An arginine flanked by a glutamate, a lysine and a few small residues marks a helical patch on damage-inducible protein CinA from Neisseria gonorrhoeae. This patch is the target site for a 63-residue minibinder of three helices.

Target sequence: MDALHTIARNLTKKRQTVSCAESCTGGMLAAAFTSVAGSSQWFDQSFVTYSNKAKEYRLGVLPETLLEHGAVSRQTVYEMARGAKAVAQADYAVGISGIAGPGGGESKPVGTVWFGFAFPGGSCEAMRRFDGNRESVRAQAVAFALERLAGLVENGGDAV

Starting binder: MSEERREYERALRELLRAIRENPGDGRLRRLFFRLLDAFGERFGDERAFDAFYREFVRIIQRR

Predicted structure:
């Protein structure tokens, strides 16, 4: 069973919801969620916070975090996911921020993507460095987010 | 325990009021989130945590 159907089945069964905050993926994760028939039962809104100002304004990401650690950082995706969960009043949320290329940024390699996951009882973060062009990096980021989210939803938030 | 929780909640509300009056003051934001994180860790109430967080965001959005 693929990640999307695992997410949909578990969230529907438990009457839980998910949201997300996307930077480099530009709404592709939300599009993946809505590609599933019946997704309105567990997905109602998300946030494309492409600029630092949008991260602050929409989700309460701290200007201090963005200044000190940059938009592509563990600390920023933690705050993006936390903010998306709170603002959307969701049970789960994913934050994604990264460098899809072709140009680099923040003295980090092209392909670096940070992920934040907020879930019942906790949160966790992950970083991956994906190979490929801009479209491939973005697609791999969405796939990784879906796989990790599916695991969290299936385990009720027990991420260890 | 319940009096301690009420004190945290009162302090959080007072900080939100101060932030509403001075939304650009980064010191107030840092204090609020330090206290909010401590509240979350101390009491484990995610709904209350998220409600305080949402109020903070509403203040920012009204600027």
């Amino acid at each position: 069973m693929d990640a999307l159907h695992t997410i949909a089945r578990n969230l529907t069964k438990k009457r839980q919801t998910v949201s997300c905050a996307e930077s480099c993926t530009g709404g592709m994760l939300a599009a993946a969620f809505t590609s599933v028939a019946g997704s309105s039962q567990w997905f109602d809104q998300s946030f494309v916070t492409y600029s630092n100002k949008a991260k602050e304004y929409r989700l309460g990401v701290l200007p201090e975090t963005l200044l000190e650690h940059g938009a592509v950082s563990r600390q920023t995706v933690y705050e993006m996911a936390r903010g998306a969960k709170a603002v959307a009043q969701a049970d789960y949320a994913v934050g994604i921020s990264g460098i899809a290329g072709p140009g680099g940024g923040e003295s980090k390699p092209v392909g670096t993507v940070w992920f934040g996951f907020a879930f019942p009882g906790g949160s966790c973060e992950a970083m991956r460095r994906f190979d490929g062009n801009r479209e491939s990096v973005r697609a791999q980021a969405v796939a990784f987010a879906l796989e990790r989210l599916a695991g969290l939803v299936e385990n009720g938030g027990d991420a260890v | 325990m319940s009096e301690e929780r009420r004190e945290y909640e009162r302090a959080l509300r007072e900080l939100l009021r101060a932030i509403r009056e001075n939304p650009g003051d980064g010191r107030l934001r840092r204090l609020f989130f330090r206290l909010l994180d401590a509240f979350g860790e101390r009491f484990g109430d995610e709904r209350a945590f998220d409600a305080f967080y949402r109020e903070f965001v509403r203040i920012i959005q009204r600027r």

Every structure here is modelled, and every verdict on binding is a prediction rather than a measurement.

That arginine, target R82, starts out against binder F33, D37, F49 and Y53. The binder's second helix also reaches target L62 to E64, while its third runs from target P120 past K85, A86 and V87 to Y57. Every mutation is made in the binder, on the best design so far.

What does R63A do to affinity for the target?

Result: It leaves predicted affinity about the same. The binder's terminal arginine only grazes target E56, so alanine, which makes no lasting contact, seems to give up little. The mutation is not kept.

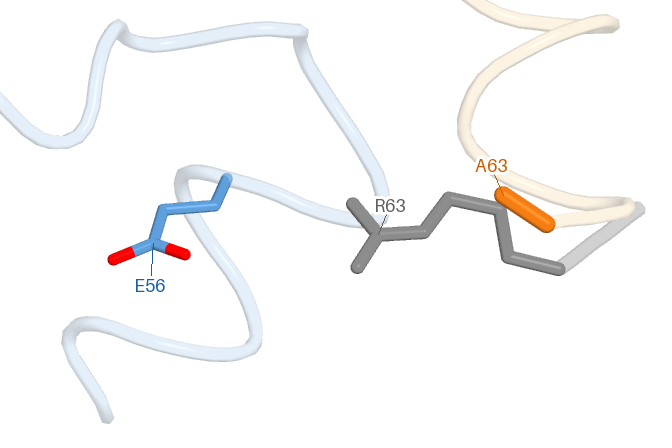
R63A beside target E56, with the old side chain gray, the new one orange and the target blue. The close-ups each come from a single predicted structure, whose polar contacts are dashed; the text follows the consensus of the predictions, so the two can differ.

Is R29L+R54H worse at binding than the best design so far?

Result: Yes, it is predicted to be worse. On helix 2, R29 touches target P63 and forms a salt bridge with E64, whereas leucine merely brushes L62. On helix 3, R54 hydrogen-bonds to the backbone of target A86 and lies against A86, V87 and Q89; histidine keeps only V87. Either loss could be responsible.

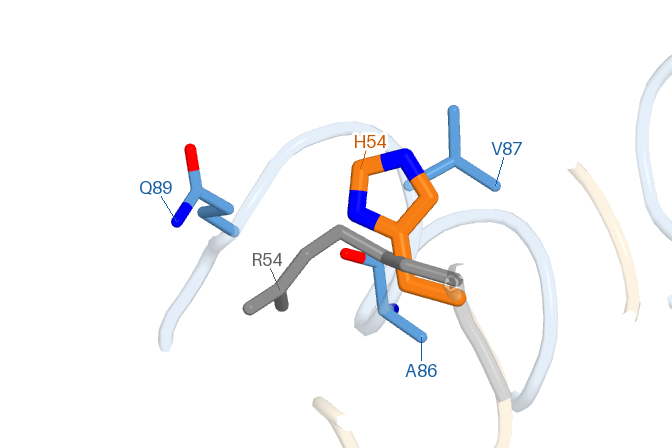
R54H with target A86, V87 and Q89.

Does V57P+Q61N outperform the best design so far?

Result: No, its predicted binding is far weaker. On helix 3, V57 rests on target V87, and Q61 touches target Y57 and hydrogen-bonds to it through the binder backbone. The mutant cannot be placed reliably on the target. Proline may disrupt the helix, but its effect is not separated from the asparagine's.

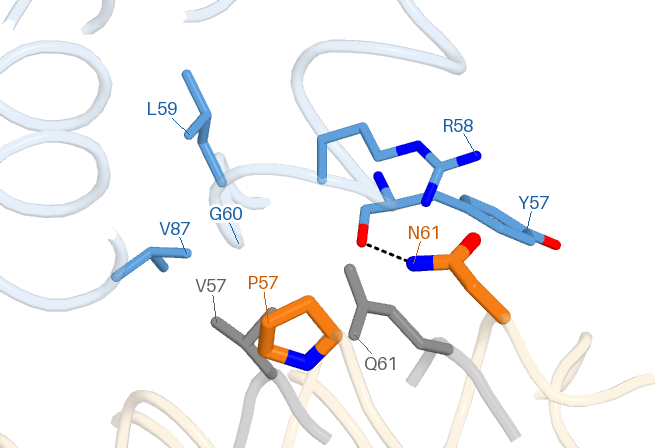
V57P+Q61N with target Y57 to G60 and V87.

How does E46I affect affinity?

Result: It sharply reduces predicted affinity. E46, on helix 3, forms a salt bridge with target K85, touches P120 and hydrogen-bonds to the G121 backbone. With isoleucine, no convincing bound arrangement emerges, plausibly because a hydrocarbon side chain can replace neither polar interaction.

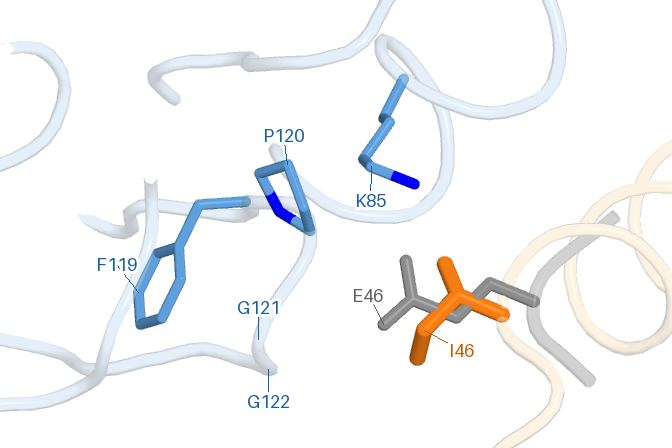
E46I with target K85 and F119 to G122.

Is F49I+Y53F a weaker binder than the best design so far?

Result: Yes, it is predicted to be far weaker, and the starting design still stands. On helix 3, isoleucine loses the contact F49 makes with target R82. Phenylalanine at 53 still touches target L59, G83 and A86, but loses R82 and, lacking a hydroxyl, the hydrogen bond to the L59 backbone. Thinner packing around R82 may explain the drop, though neither mutation is tested alone.

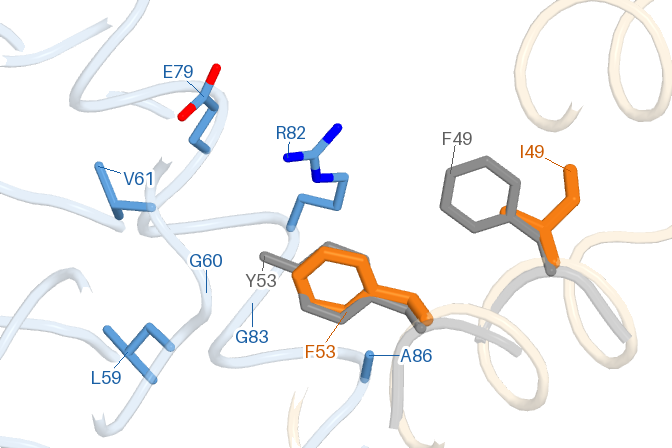
F49I+Y53F with target residues including L59, R82, G83 and A86.

Does F33R outperform the best design so far?

Result: Yes, by a wide predicted margin, and F33R is carried forward. On helix 2, phenylalanine lies against target L62 and R82. Arginine keeps L62 and adds packing and a salt bridge with target E79, so it probably suits a spot where a hydrophobic side chain adjoins an acid.

Other contacts shift too. Binder D37 trades its salt bridge with target R82 for a hydrogen bond to Y78. Binder E46 pairs with R82 and releases target G121, while binder Y53 gains a hydrogen bond to the E79 backbone.

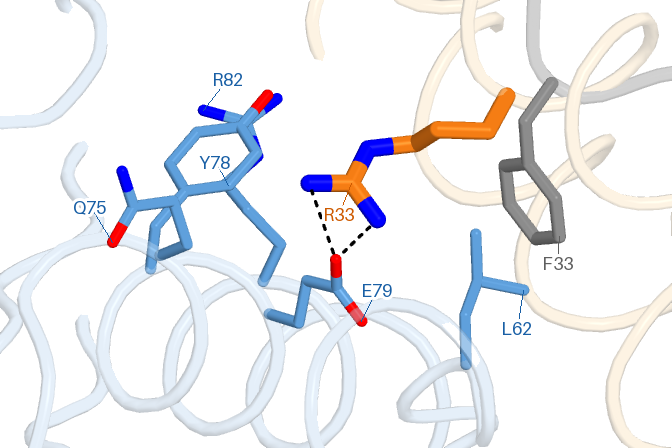
F33R with target L62, Q75, Y78, E79 and R82.

What does R33G do to affinity?

Result: It reduces predicted affinity. With no side chain, glycine loses both target L62 and the E79 salt bridge, and it may also loosen the helix. Elsewhere, binder R29 slips off target L62 and binder E46 off target P120. The arginine stays.

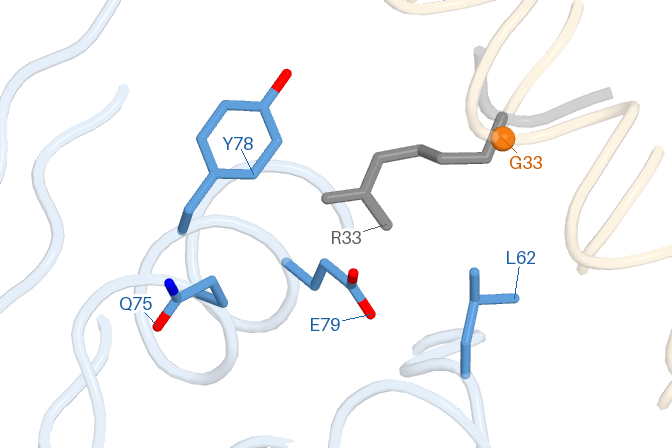
R33G with target L62, Q75, Y78 and E79.

Is E55D+R62T worse at binding than the best design so far?

Result: No, they are predicted to be comparable. Neither helix 3 position engages the target consistently, before or after, which probably explains the tolerance. Binder R54 loses its packing against target A86 at no evident cost. The pair is not kept.

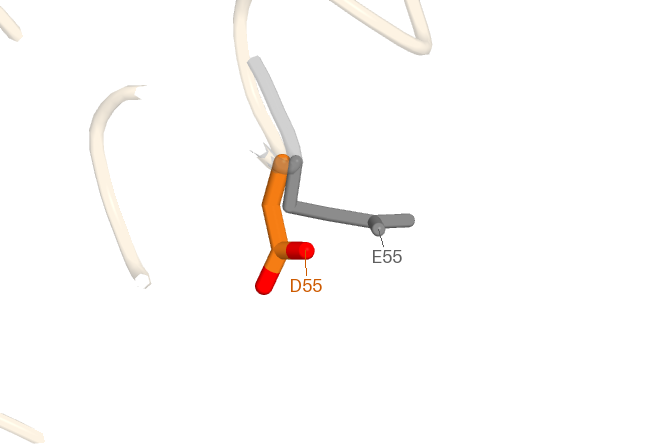
E55D, with no target residue near enough to draw.

Does R30T outperform the best design so far?

Result: No, they are expected to perform alike, and R30 stays. This helix 2 arginine leans on target E64, while the shorter threonine only skims L62 and E64. That packing appears to contribute little.

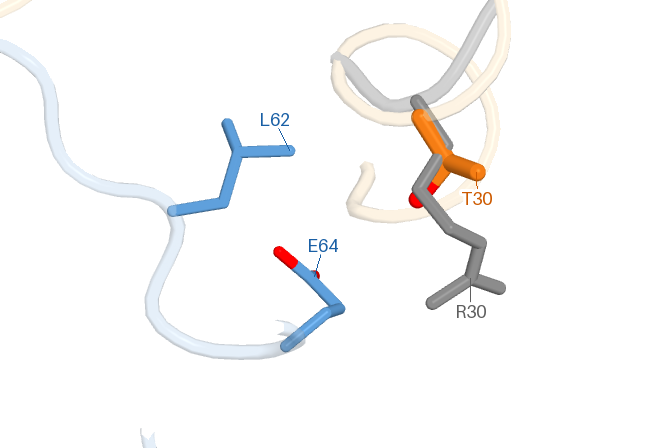
R30T with target L62 and E64.

What happens to affinity with D50F+R54G?

Result: Predicted affinity falls steeply. On helix 3, phenylalanine at 50 touches target R82, K85 and A86 but gives up aspartate's salt bridge with K85. Glycine at 54 loses the arginine's hydrogen bond and retains only a faint touch on A86. Elsewhere, new hydrogen bonds to the target backbone appear, while binder R29, D37 and E46 lose links to target L62, Y78 and R82 respectively. Lost charge pairing and a more flexible helix could both contribute.

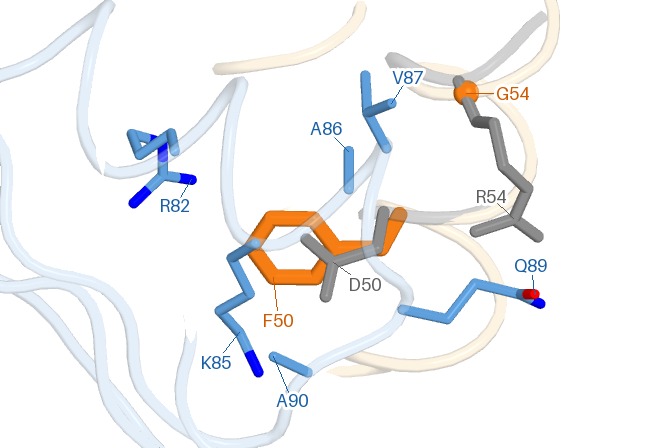
D50F+R54G with target residues including R82, K85, A86, V87 and Q89.

Does Y53L bind worse than the best design so far?

Result: No, computed binding is comparable, and tyrosine stays. Leucine gives up the hydrogen bonds to the backbone of target L59 and E79, along with the G83 contact, but still rests on R82 and A86. Binder R29 and F56 also leave target L62. This suggests that hydrophobic packing can suffice at 53, and that the missing hydroxyl is an unlikely sole explanation for F49I+Y53F.

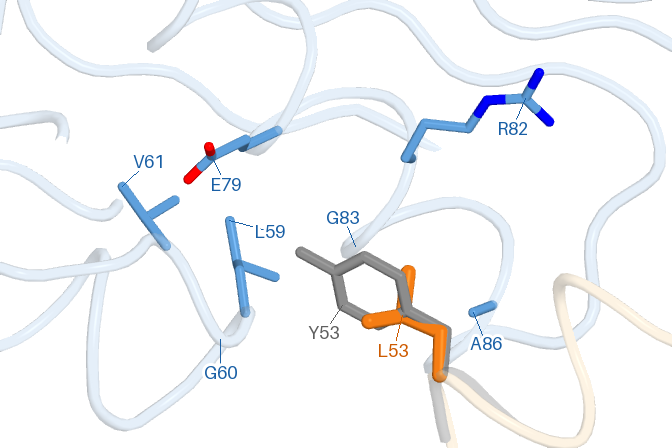
Y53L with target residues including L59, E79, R82, G83 and A86.

Does R54T outperform the best design so far?

Result: No, it is predicted to underperform. Threonine preserves the hydrogen bond to the backbone of target A86 but loses the packing against A86, V87 and Q89. Arginine's reach therefore seems to matter, in keeping with the designs that carry histidine or glycine here.

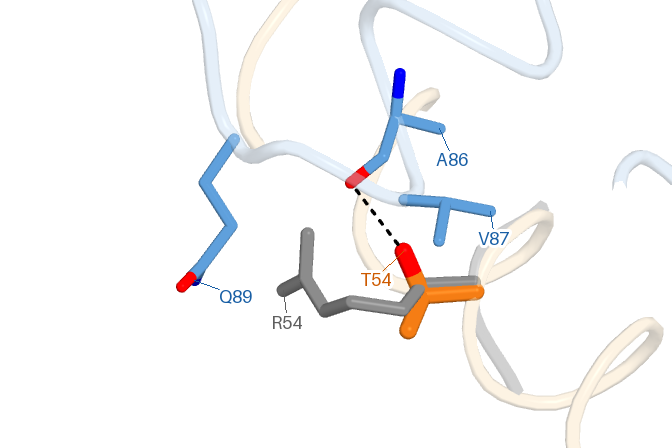
R54T with target A86, V87 and Q89.

What does R33H+D37E do to affinity?

Result: It greatly reduces modelled affinity. Histidine touches target L62 and hydrogen-bonds to the G60 backbone, but loses the E79 salt bridge. Glutamate at 37 keeps aspartate's contacts with target Y78. Binder E46 and Y53 both lose interactions with target R82, and Y53 its bond to E79, although each finds another backbone partner. The network that arrived with F33R seems to unravel, but either mutation may share in that.

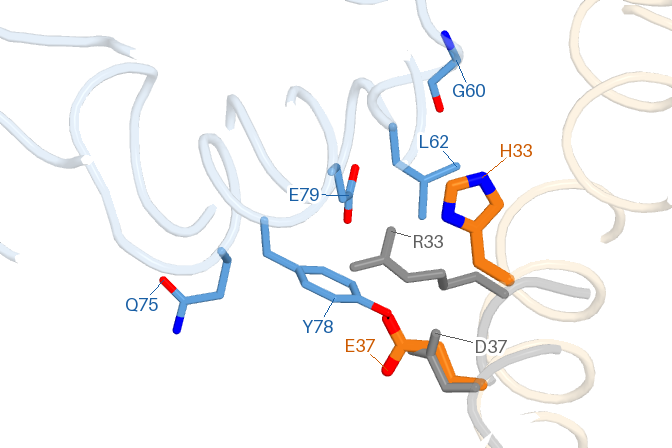
R33H+D37E with target G60, L62, Q75, Y78 and E79.

Is G40I+R63Q worse at binding than the best design so far?

Result: No, it is predicted to be better, and both mutations are carried forward. On helix 2, isoleucine lightly touches target R82, where glycine has no lasting contact. Glutamine at 63 drops the faint contact with target E56. Binder R33 gains a hydrogen bond to the target G60 backbone, while binder R29 and F56 leave target L62. These small shifts do not clearly explain the gain. Replacing glycine may steady the helix, and R63A made little difference earlier, but G40I is not tested alone.

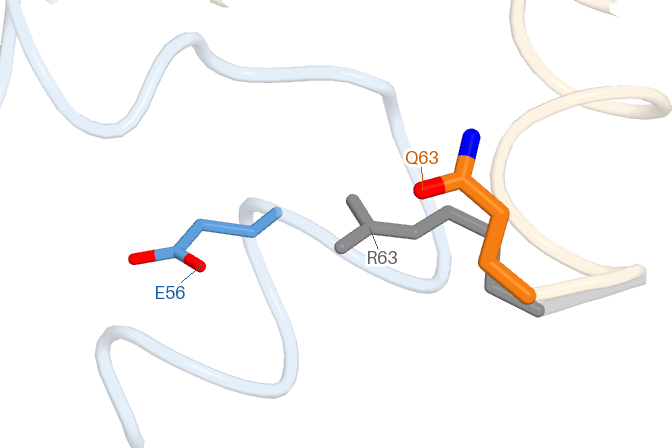
R63Q with target E56.

Does E9V outperform the best design so far?

Result: No, their predicted binding is alike, and E9 stays. Neither glutamate nor valine at this helix 1 position holds a contact with the target, so the interface presumably feels little change.

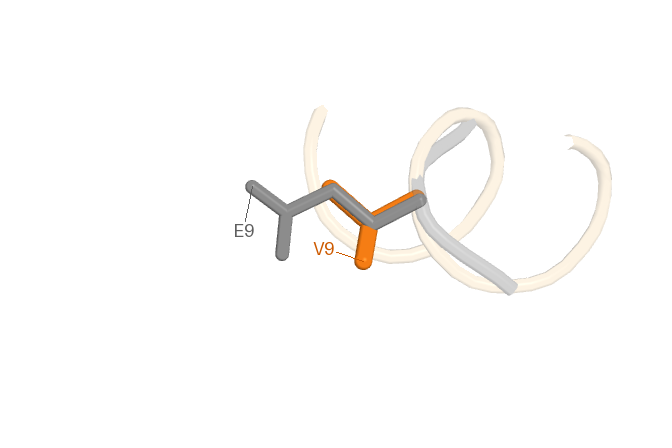
E9V, with no target residue close enough to show.

How does R17A+A48R affect affinity?

Result: It leaves predicted affinity essentially unchanged. Position 17 on helix 1 and position 48 on helix 3 have no persistent target partner in either design, so moving a positive charge between them appears harmless. The pair is not kept.

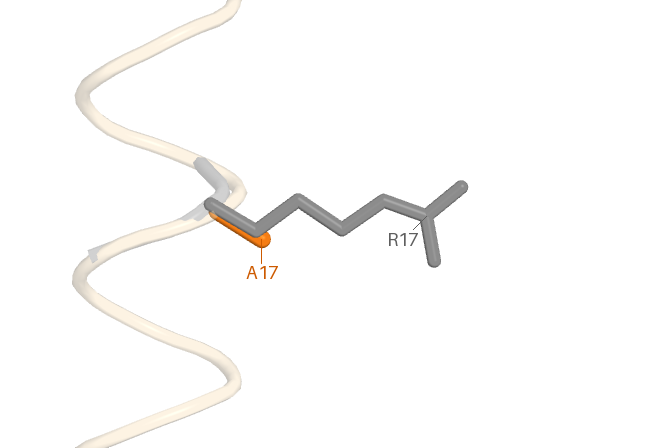
R17A, with no target residue within drawing range.

The best design overall is F33R+G40I+R63Q, which is predicted to bind far better than the start, with a confidently modelled interface.

Final binder: MSEERREYERALRELLRAIRENPGDGRLRRLFRRLLDAFIERFGDERAFDAFYREFVRIIQRQ

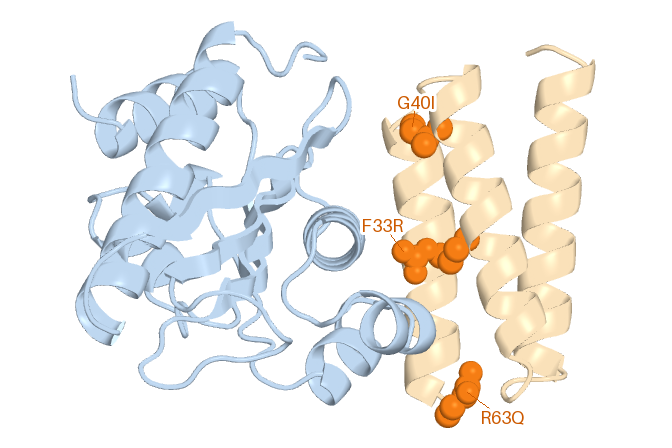
The final complex, with the target pale blue, the binder pale orange and the side chains changed by F33R+G40I+R63Q as orange spheres.

Against this target, the predictions favor matched charges around a hydrophobic center. The clearest evidence, from single mutations, supports arginine at binder 33 for target L62 and E79, glutamate at binder 46 for target R82 and K85, and a long arginine at binder 54 across target A86, V87 and Q89. Binder 53 accepts tyrosine or leucine over target A86.

Paired mutations suggest, less firmly, keeping binder F49 against target R82, an acid at binder 50 for target K85, and binder V57 and Q61 against target V87 and Y57. They also favor isoleucine at binder 40 together with glutamine at 63. Binder positions 9, 17, 30, 48, 55 and 62 tolerate the changes tried. The predictions argue against replacing the acids that face K85 with hydrophobic residues, shortening the arginines at 33 and 54, and putting glycine or proline into the helices that meet the target.